# Fitting a helical minibinder to a Streptomyces anti-sigma factor antagonist

Our target was an anti-sigma factor antagonist from Streptomyces, or possibly one domain of it. Its site combined a hydrophobic helical surface with polar side chains and neighboring acidic loops. The structures here were all computed rather than measured, so every effect on binding should be taken as a prediction.

Target sequence: MPERLLITRTTTDDGVCLVTVAGEIDLDGSVRFREVLLSCLRTGQGAVADLAGVTFMDSSGINALITAHQAAEAGGVWLRLAAPQQAVRRVLELVGVDALIPSYPSVAEALAA

Starting binder sequence: PPELTPEERAEARRRFEEFIEEFRRLDEEMKRRAKGASREEILELDREFFEKLAELASLDEEDREELRDYADRRFQ

The binder had 76 residues in three helices. Helix 1 lay along the target's Asn63, Ile66 and Gln70, helix 2 crossed its Asp58 and Ser59, and helix 3 covered its Phe56, Arg90, Val91 and Leu94. Each variant was built on, and compared with, the best design so far, which we call the reference.

## Helix 3 and the polar face of helix 1

We began with L67W/R73Y/R74Y, which produced a large predicted loss. In the reference, binder Leu67 rested against the target's Val91 and Val95, binder Arg74 lay on its Phe56, and binder Arg73 only grazed the surface. The variant could not be placed reliably. Three aromatic rings may have crowded this face, but the blame could not be divided among them.

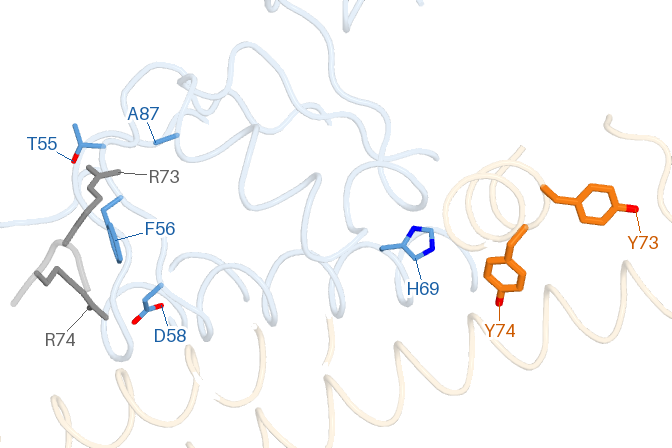
R73Y and R74Y overlaid on the reference pose near target Thr55, Phe56 and Ala87, with old side chains in gray, new ones in orange and target residues in blue. Only one of the repeated predictions is pictured each time, with dashes for its possible hydrogen bonds; the text goes by what most predictions agree on, which may be fewer bonds.

R24S/K31R/D46N left predicted binding about the same. Binder Ser24 lost the arginine's hydrogen bond to target Gln70, and binder Arg31 no longer showed the lysine's close approach to the like-charged target Arg34. Binder Asn46 kept the hydrogen bonds to target Ser59 while removing a negative charge beside target Asp58. Gains and losses may have cancelled.

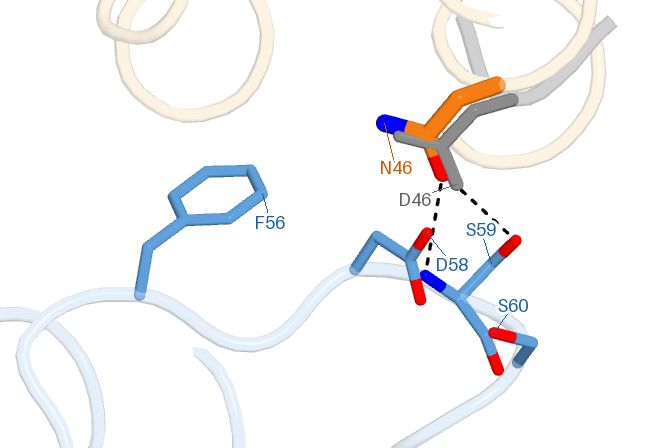
D46N beside target Asp58, Ser59 and Ser60.

L67A alone made the binder far less likely to bind, by the model. No dependable pose remained. Alanine's methyl group presumably could not fill the space that leucine had occupied against the target's Val91 and Val95, suggesting that this position needed hydrophobic bulk.

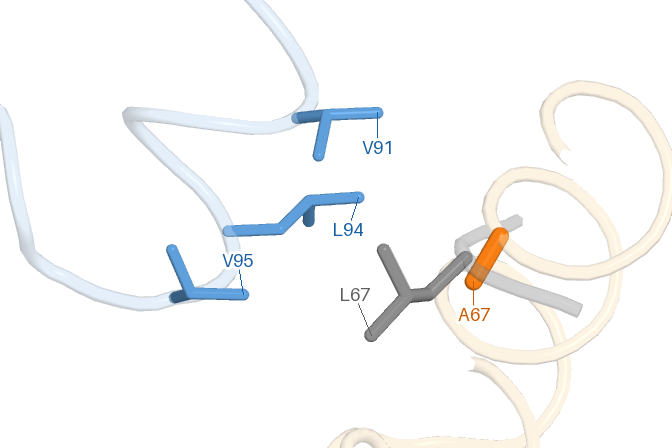
L67A facing target Val91, Leu94 and Val95.

R24H was expected to enhance affinity, and it became the reference. Arginine had offered a hydrogen bond to target Gln70. Histidine kept that bond, added one to target Asn63, and packed against the target's Thr67 and Gln70. A compact ring able to donate and accept hydrogen bonds seemed well suited to these neutral polar neighbors. Nearby, binder Asp27 gained a hydrogen bond to target Ser60.

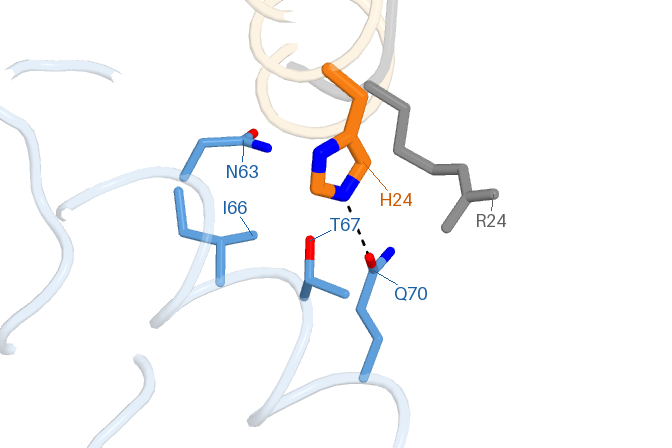
R24H among target Asn63, Ile66, Thr67 and Gln70.

## Around the target's Phe56 and Asp58

With F50L/Y70F, predicted binding was much weaker. Binder Phe50 had covered the target's Asp58, Ser59 and Ile62. Binder Tyr70 had nestled against its Phe56, Ala87 and Val91 and hydrogen-bonded to the backbone of its Met57. The variant, which had no convincing pose, gave up both a ring and a hydroxyl, and either could have mattered.

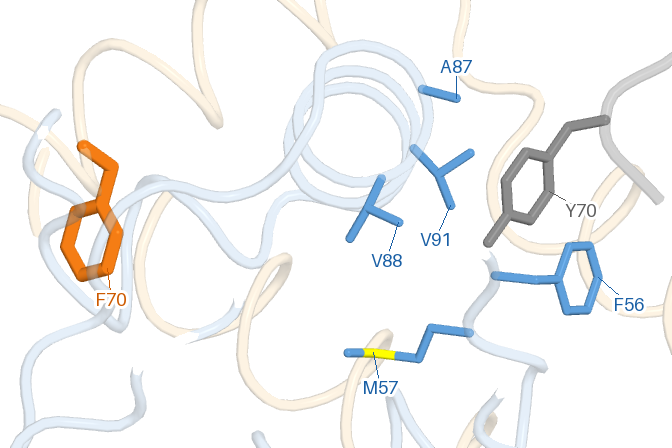
Y70F overlaid on the reference pose near target Phe56, Met57 and Val91.

Y70E/R74T also gave a large predicted loss, and its position on the target was uncertain. Glutamate put a charge where the tyrosine ring had met nonpolar side chains. Threonine could not reproduce the salt bridge that binder Arg74 now made with target Glu24. Both changes were plausible causes.

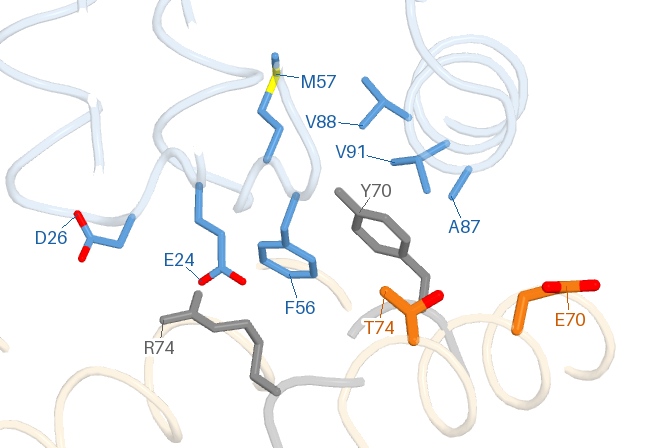
Y70E and R74T overlaid on the reference pose near target Glu24, Phe56, Met57 and Val91.

F23M/M30Y/D46E brought a predicted gain, and all three substitutions were carried forward. Binder Met30 had hardly reached the target, whereas tyrosine packed against the target's Leu27, Asp58 and Ser60 and hydrogen-bonded to that Asp58. The other two substitutions shed contacts. Binder Met23 retained target Ile66 but lost phenylalanine's contacts with Ile62 and Asn63, and binder Glu46 lost the hydrogen bonds to target Ser59 while staying near the like-charged Asp58. Elsewhere, binder Arg74 added a salt bridge to target Asp26. The new tyrosine was an attractive explanation, although it was never tested alone.

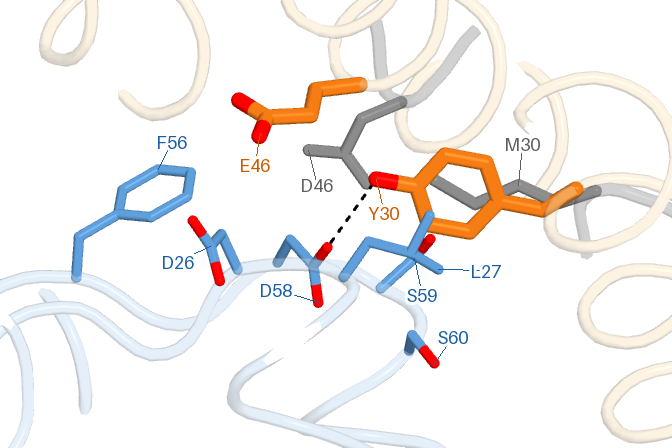
M30Y and D46E around target Leu27, Asp58, Ser59 and Ser60.

## The polar rim and the hydrophobic center

D27E/E66D/R74K preserved every charge and was expected to reduce affinity sharply. Binder Glu27 traded aspartate's hydrogen bonds with the target's Ser60 and Asn63 for a salt bridge to its Arg34. Binder Asp66 still paired with target Arg90 but no longer packed against it or against Leu94. Binder Lys74 reached target Glu24 but not Asp26, and binder His24 lost packing too. Side-chain length and shape apparently mattered beyond charge.

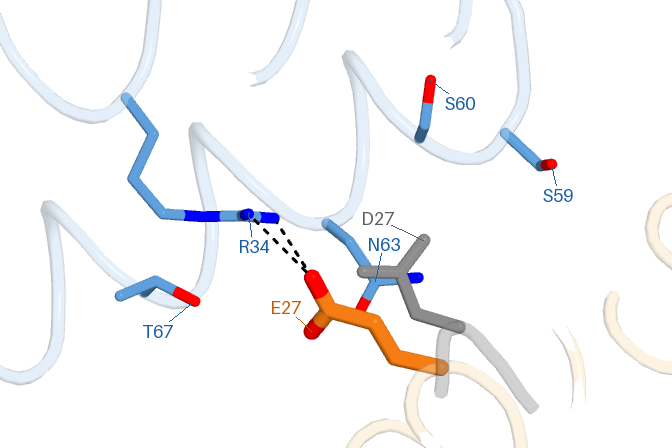
D27E near target Arg34, Ser60 and Asn63.

For H24Y/E66I/L67I, the model showed no appreciable change in affinity. Binder Tyr24 lost histidine's hydrogen bonds and simply leaned on target Asn63. Binder Ile66 gave up the salt bridge but still packed against the target's Arg90 and Leu94, while binder Ile67 kept target Val91 and added Leu94. Hydrophobic contact may have offset the missing polar interactions. We kept the reference.

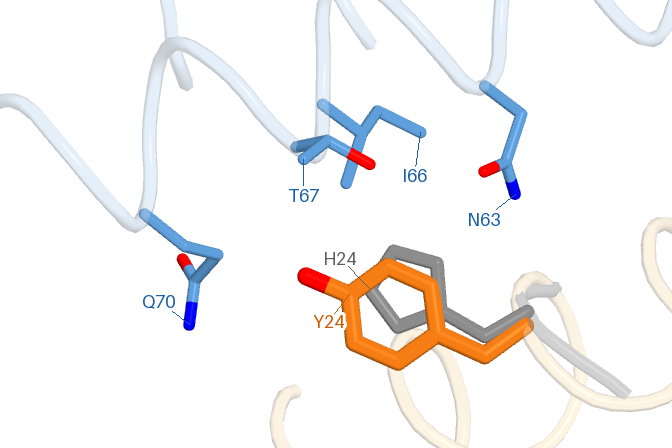
H24Y near target Asn63, Thr67 and Gln70.

F50N/L67V was much less likely to bind, by the model, and settled into no trustworthy pose. Asparagine replaced the binder ring that lay across the target's Phe56, Asp58, Ser59 and Ile62, and valine shortened the side chain facing its Val91. Both substitutions removed nonpolar surface from the center, which probably accounted for the result.

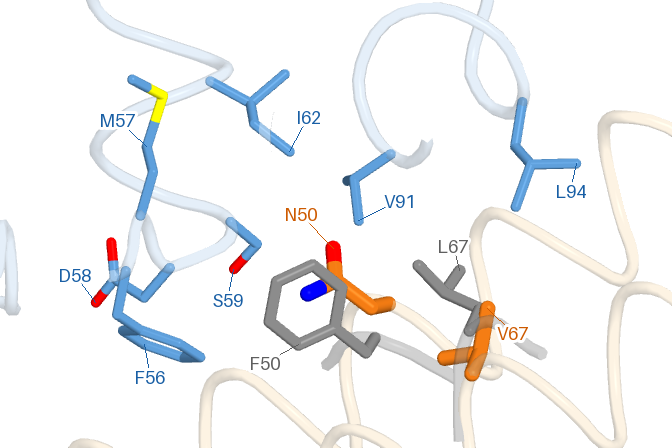
F50N and L67V overlaid on the reference pose near target Phe56, Ile62 and Val91.

A large predicted loss followed from D27F/Y30I/Y70H. Binder Phe27 packed against the target's Leu27, Ser60 and Asn63, but could not make aspartate's hydrogen bonds. Binder Ile30 lost the tyrosine's packing and its bond to target Asp58, merely brushing Ser59. Binder His70 still bonded to the backbone of target Met57 but lost contact with Ala87. New hydrogen bonds from binder Glu46 to target Ser59 evidently did not compensate.

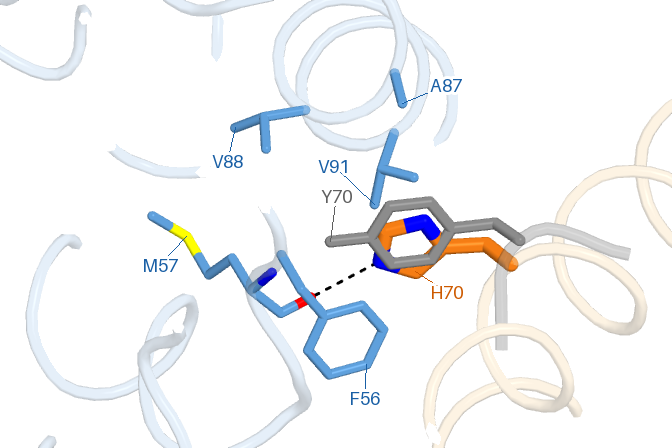
Y70H beside target Phe56, Met57, Ala87 and Val91.

L53A/E66A/A71G made predicted binding far weaker. Binder Ala53 scarcely reached target Val95, on which leucine had packed, and binder Ala66 lost the salt bridge to target Arg90 and most of the contact with Arg90 and Leu94. Binder Gly71 gave up only a glancing contact with target Phe56, though glycine can also loosen a helix. Together, the truncations probably left the hydrophobic surface poorly covered.

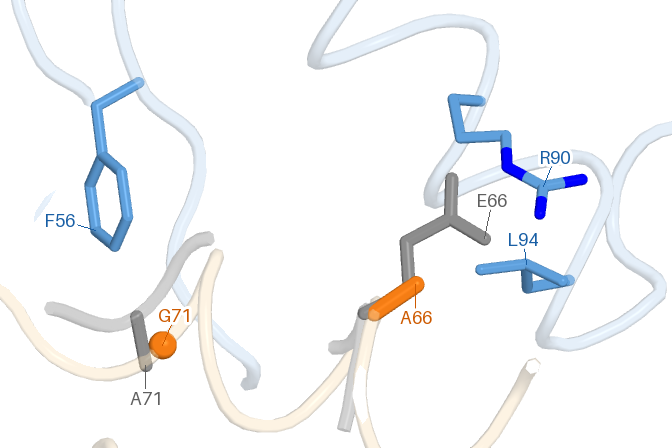
E66A and A71G near target Phe56, Arg90 and Leu94.

D27Q/F50L/Y70W was expected to reduce affinity greatly. With no reliable pose, we could reason only from the reference. Glutamine lengthened the binder side chain that had bonded to the target's Ser60 and Asn63, leucine removed the ring over its Asp58, and tryptophan may have been too bulky for the space beside its Met57.

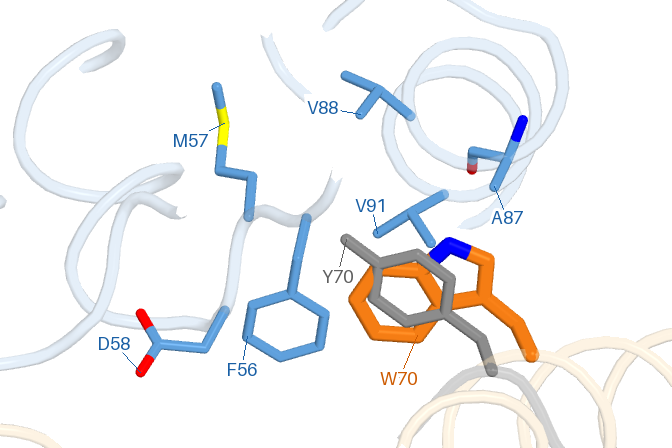
Y70W near target Phe56, Met57 and Val91.

F50E/Y70H likewise gave much weaker predicted binding and an unresolved pose. Glutamate would have put a negative charge close to target Asp58 in place of a nonpolar ring, while histidine offered less surface than tyrosine to the target's Ala87 and Val91. The two effects could not be separated.

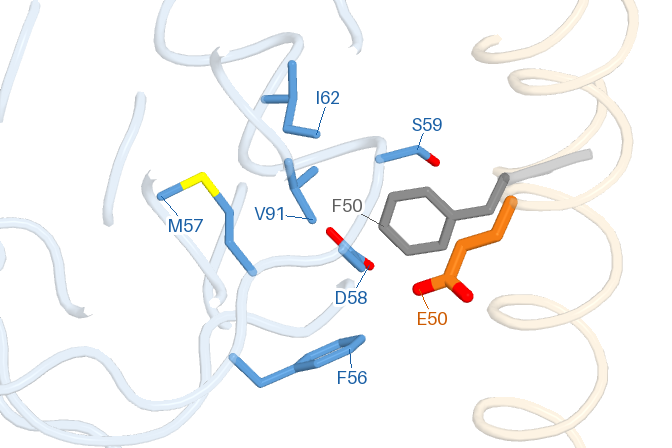
F50E overlaid on the reference pose near target Phe56, Asp58 and Ile62.

## Along helix 1

D27N/K31V/A37L had little effect on predicted affinity and was not retained. Binder Asn27, close to aspartate in size, kept the hydrogen bond to target Asn63, though not the one to Ser60. Binder Val31 lost most of lysine's contact with target Leu27, and binder loop position 37 made no lasting contact either way. A short polar side chain at position 27 seemed sufficient, even without a charge.

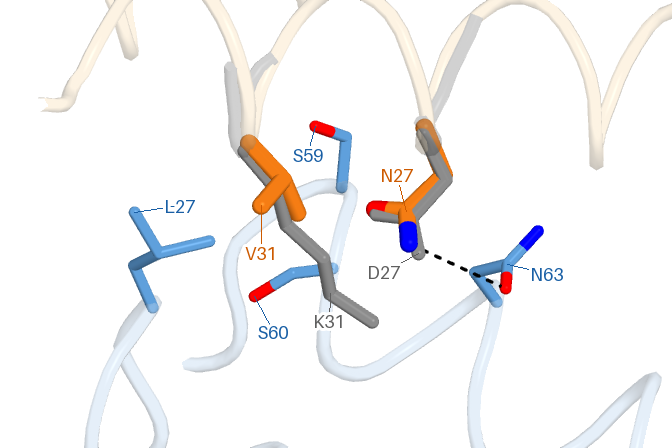
D27N and K31V near target Leu27, Ser60 and Asn63.

Predicted binding was also essentially unchanged by I20L. Leucine kept isoleucine's packing against target Ile66 and added a contact with target Gln70. The site appeared to accept either shape, and the reference stayed as it was.

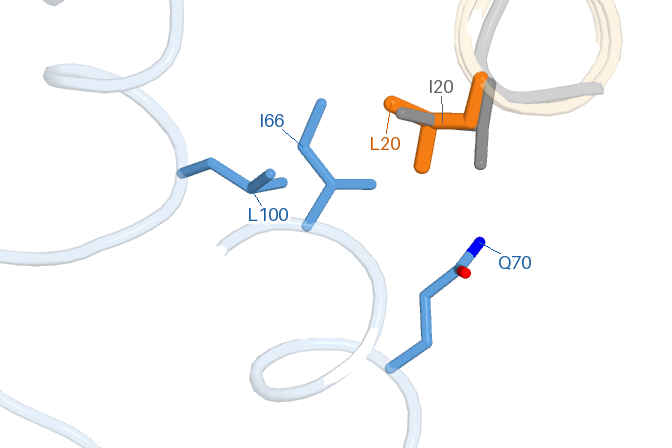
I20L near target Ile66, Gln70 and Leu100.

F16R/R73Q strengthened predicted binding, and both substitutions were kept. Binder Arg16 packed on target Leu100, as phenylalanine had, and added a salt bridge to target Glu73. Arginine's hydrocarbon stem and charged tip seemed to suit this boundary between nonpolar and acidic surface. Binder Gln73 packed on target Phe56, where arginine had only skimmed target Ala87. The binder's Phe19 and Met23 also gained contact with target Val95, while its Asp27 lost target Ser60. Neither substitution could be credited on its own.

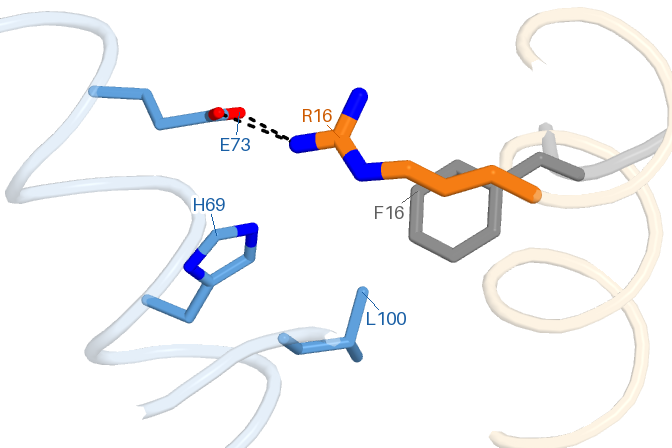
F16R beside target His69, Glu73 and Leu100.

## What the target asked of a binder

The best design carried F16R/F23M/R24H/M30Y/D46E/R73Q. Its interface was modeled with confidence, and its predicted binding was far stronger than that of the starting design.

Final binder sequence: PPELTPEERAEARRRREEFIEEMHRLDEEYKRRAKGASREEILELEREFFEKLAELASLDEEDREELRDYADQRFQ

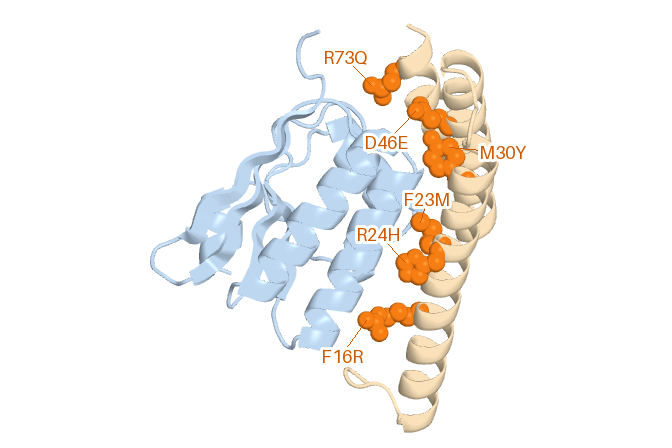
The final complex, with the target in pale blue, the binder in pale orange and the side chains that differ from the start as orange spheres.

At the center, the predictions favored a substantial aliphatic side chain at binder position 67, against target Val91. Leucine served, isoleucine was tolerated in one combination, and alanine alone caused a large predicted loss. They also favored keeping the binder's Phe50 and Tyr70 around target Phe56, with the tyrosine bonded to the backbone of target Met57. Every variant that altered either ring was predicted to bind much more weakly, though each carried other substitutions too.

Around that center, the predictions favored histidine at binder position 24, between the target's Asn63 and Gln70, and a short polar residue at binder position 27. With support only from combined substitutions, they favored binder Tyr30 by target Asp58, binder Arg16 by target Glu73, and binder Arg74 by the target's Glu24 and Asp26. Binder position 66 seemed to need enough bulk to cover the target's Arg90 and Leu94, whether charged or not. The changes to avoid, by the model, were trimming the central hydrophobic side chains, replacing the central rings with polar or charged groups, and assuming that two residues of the same charge would fit equally well.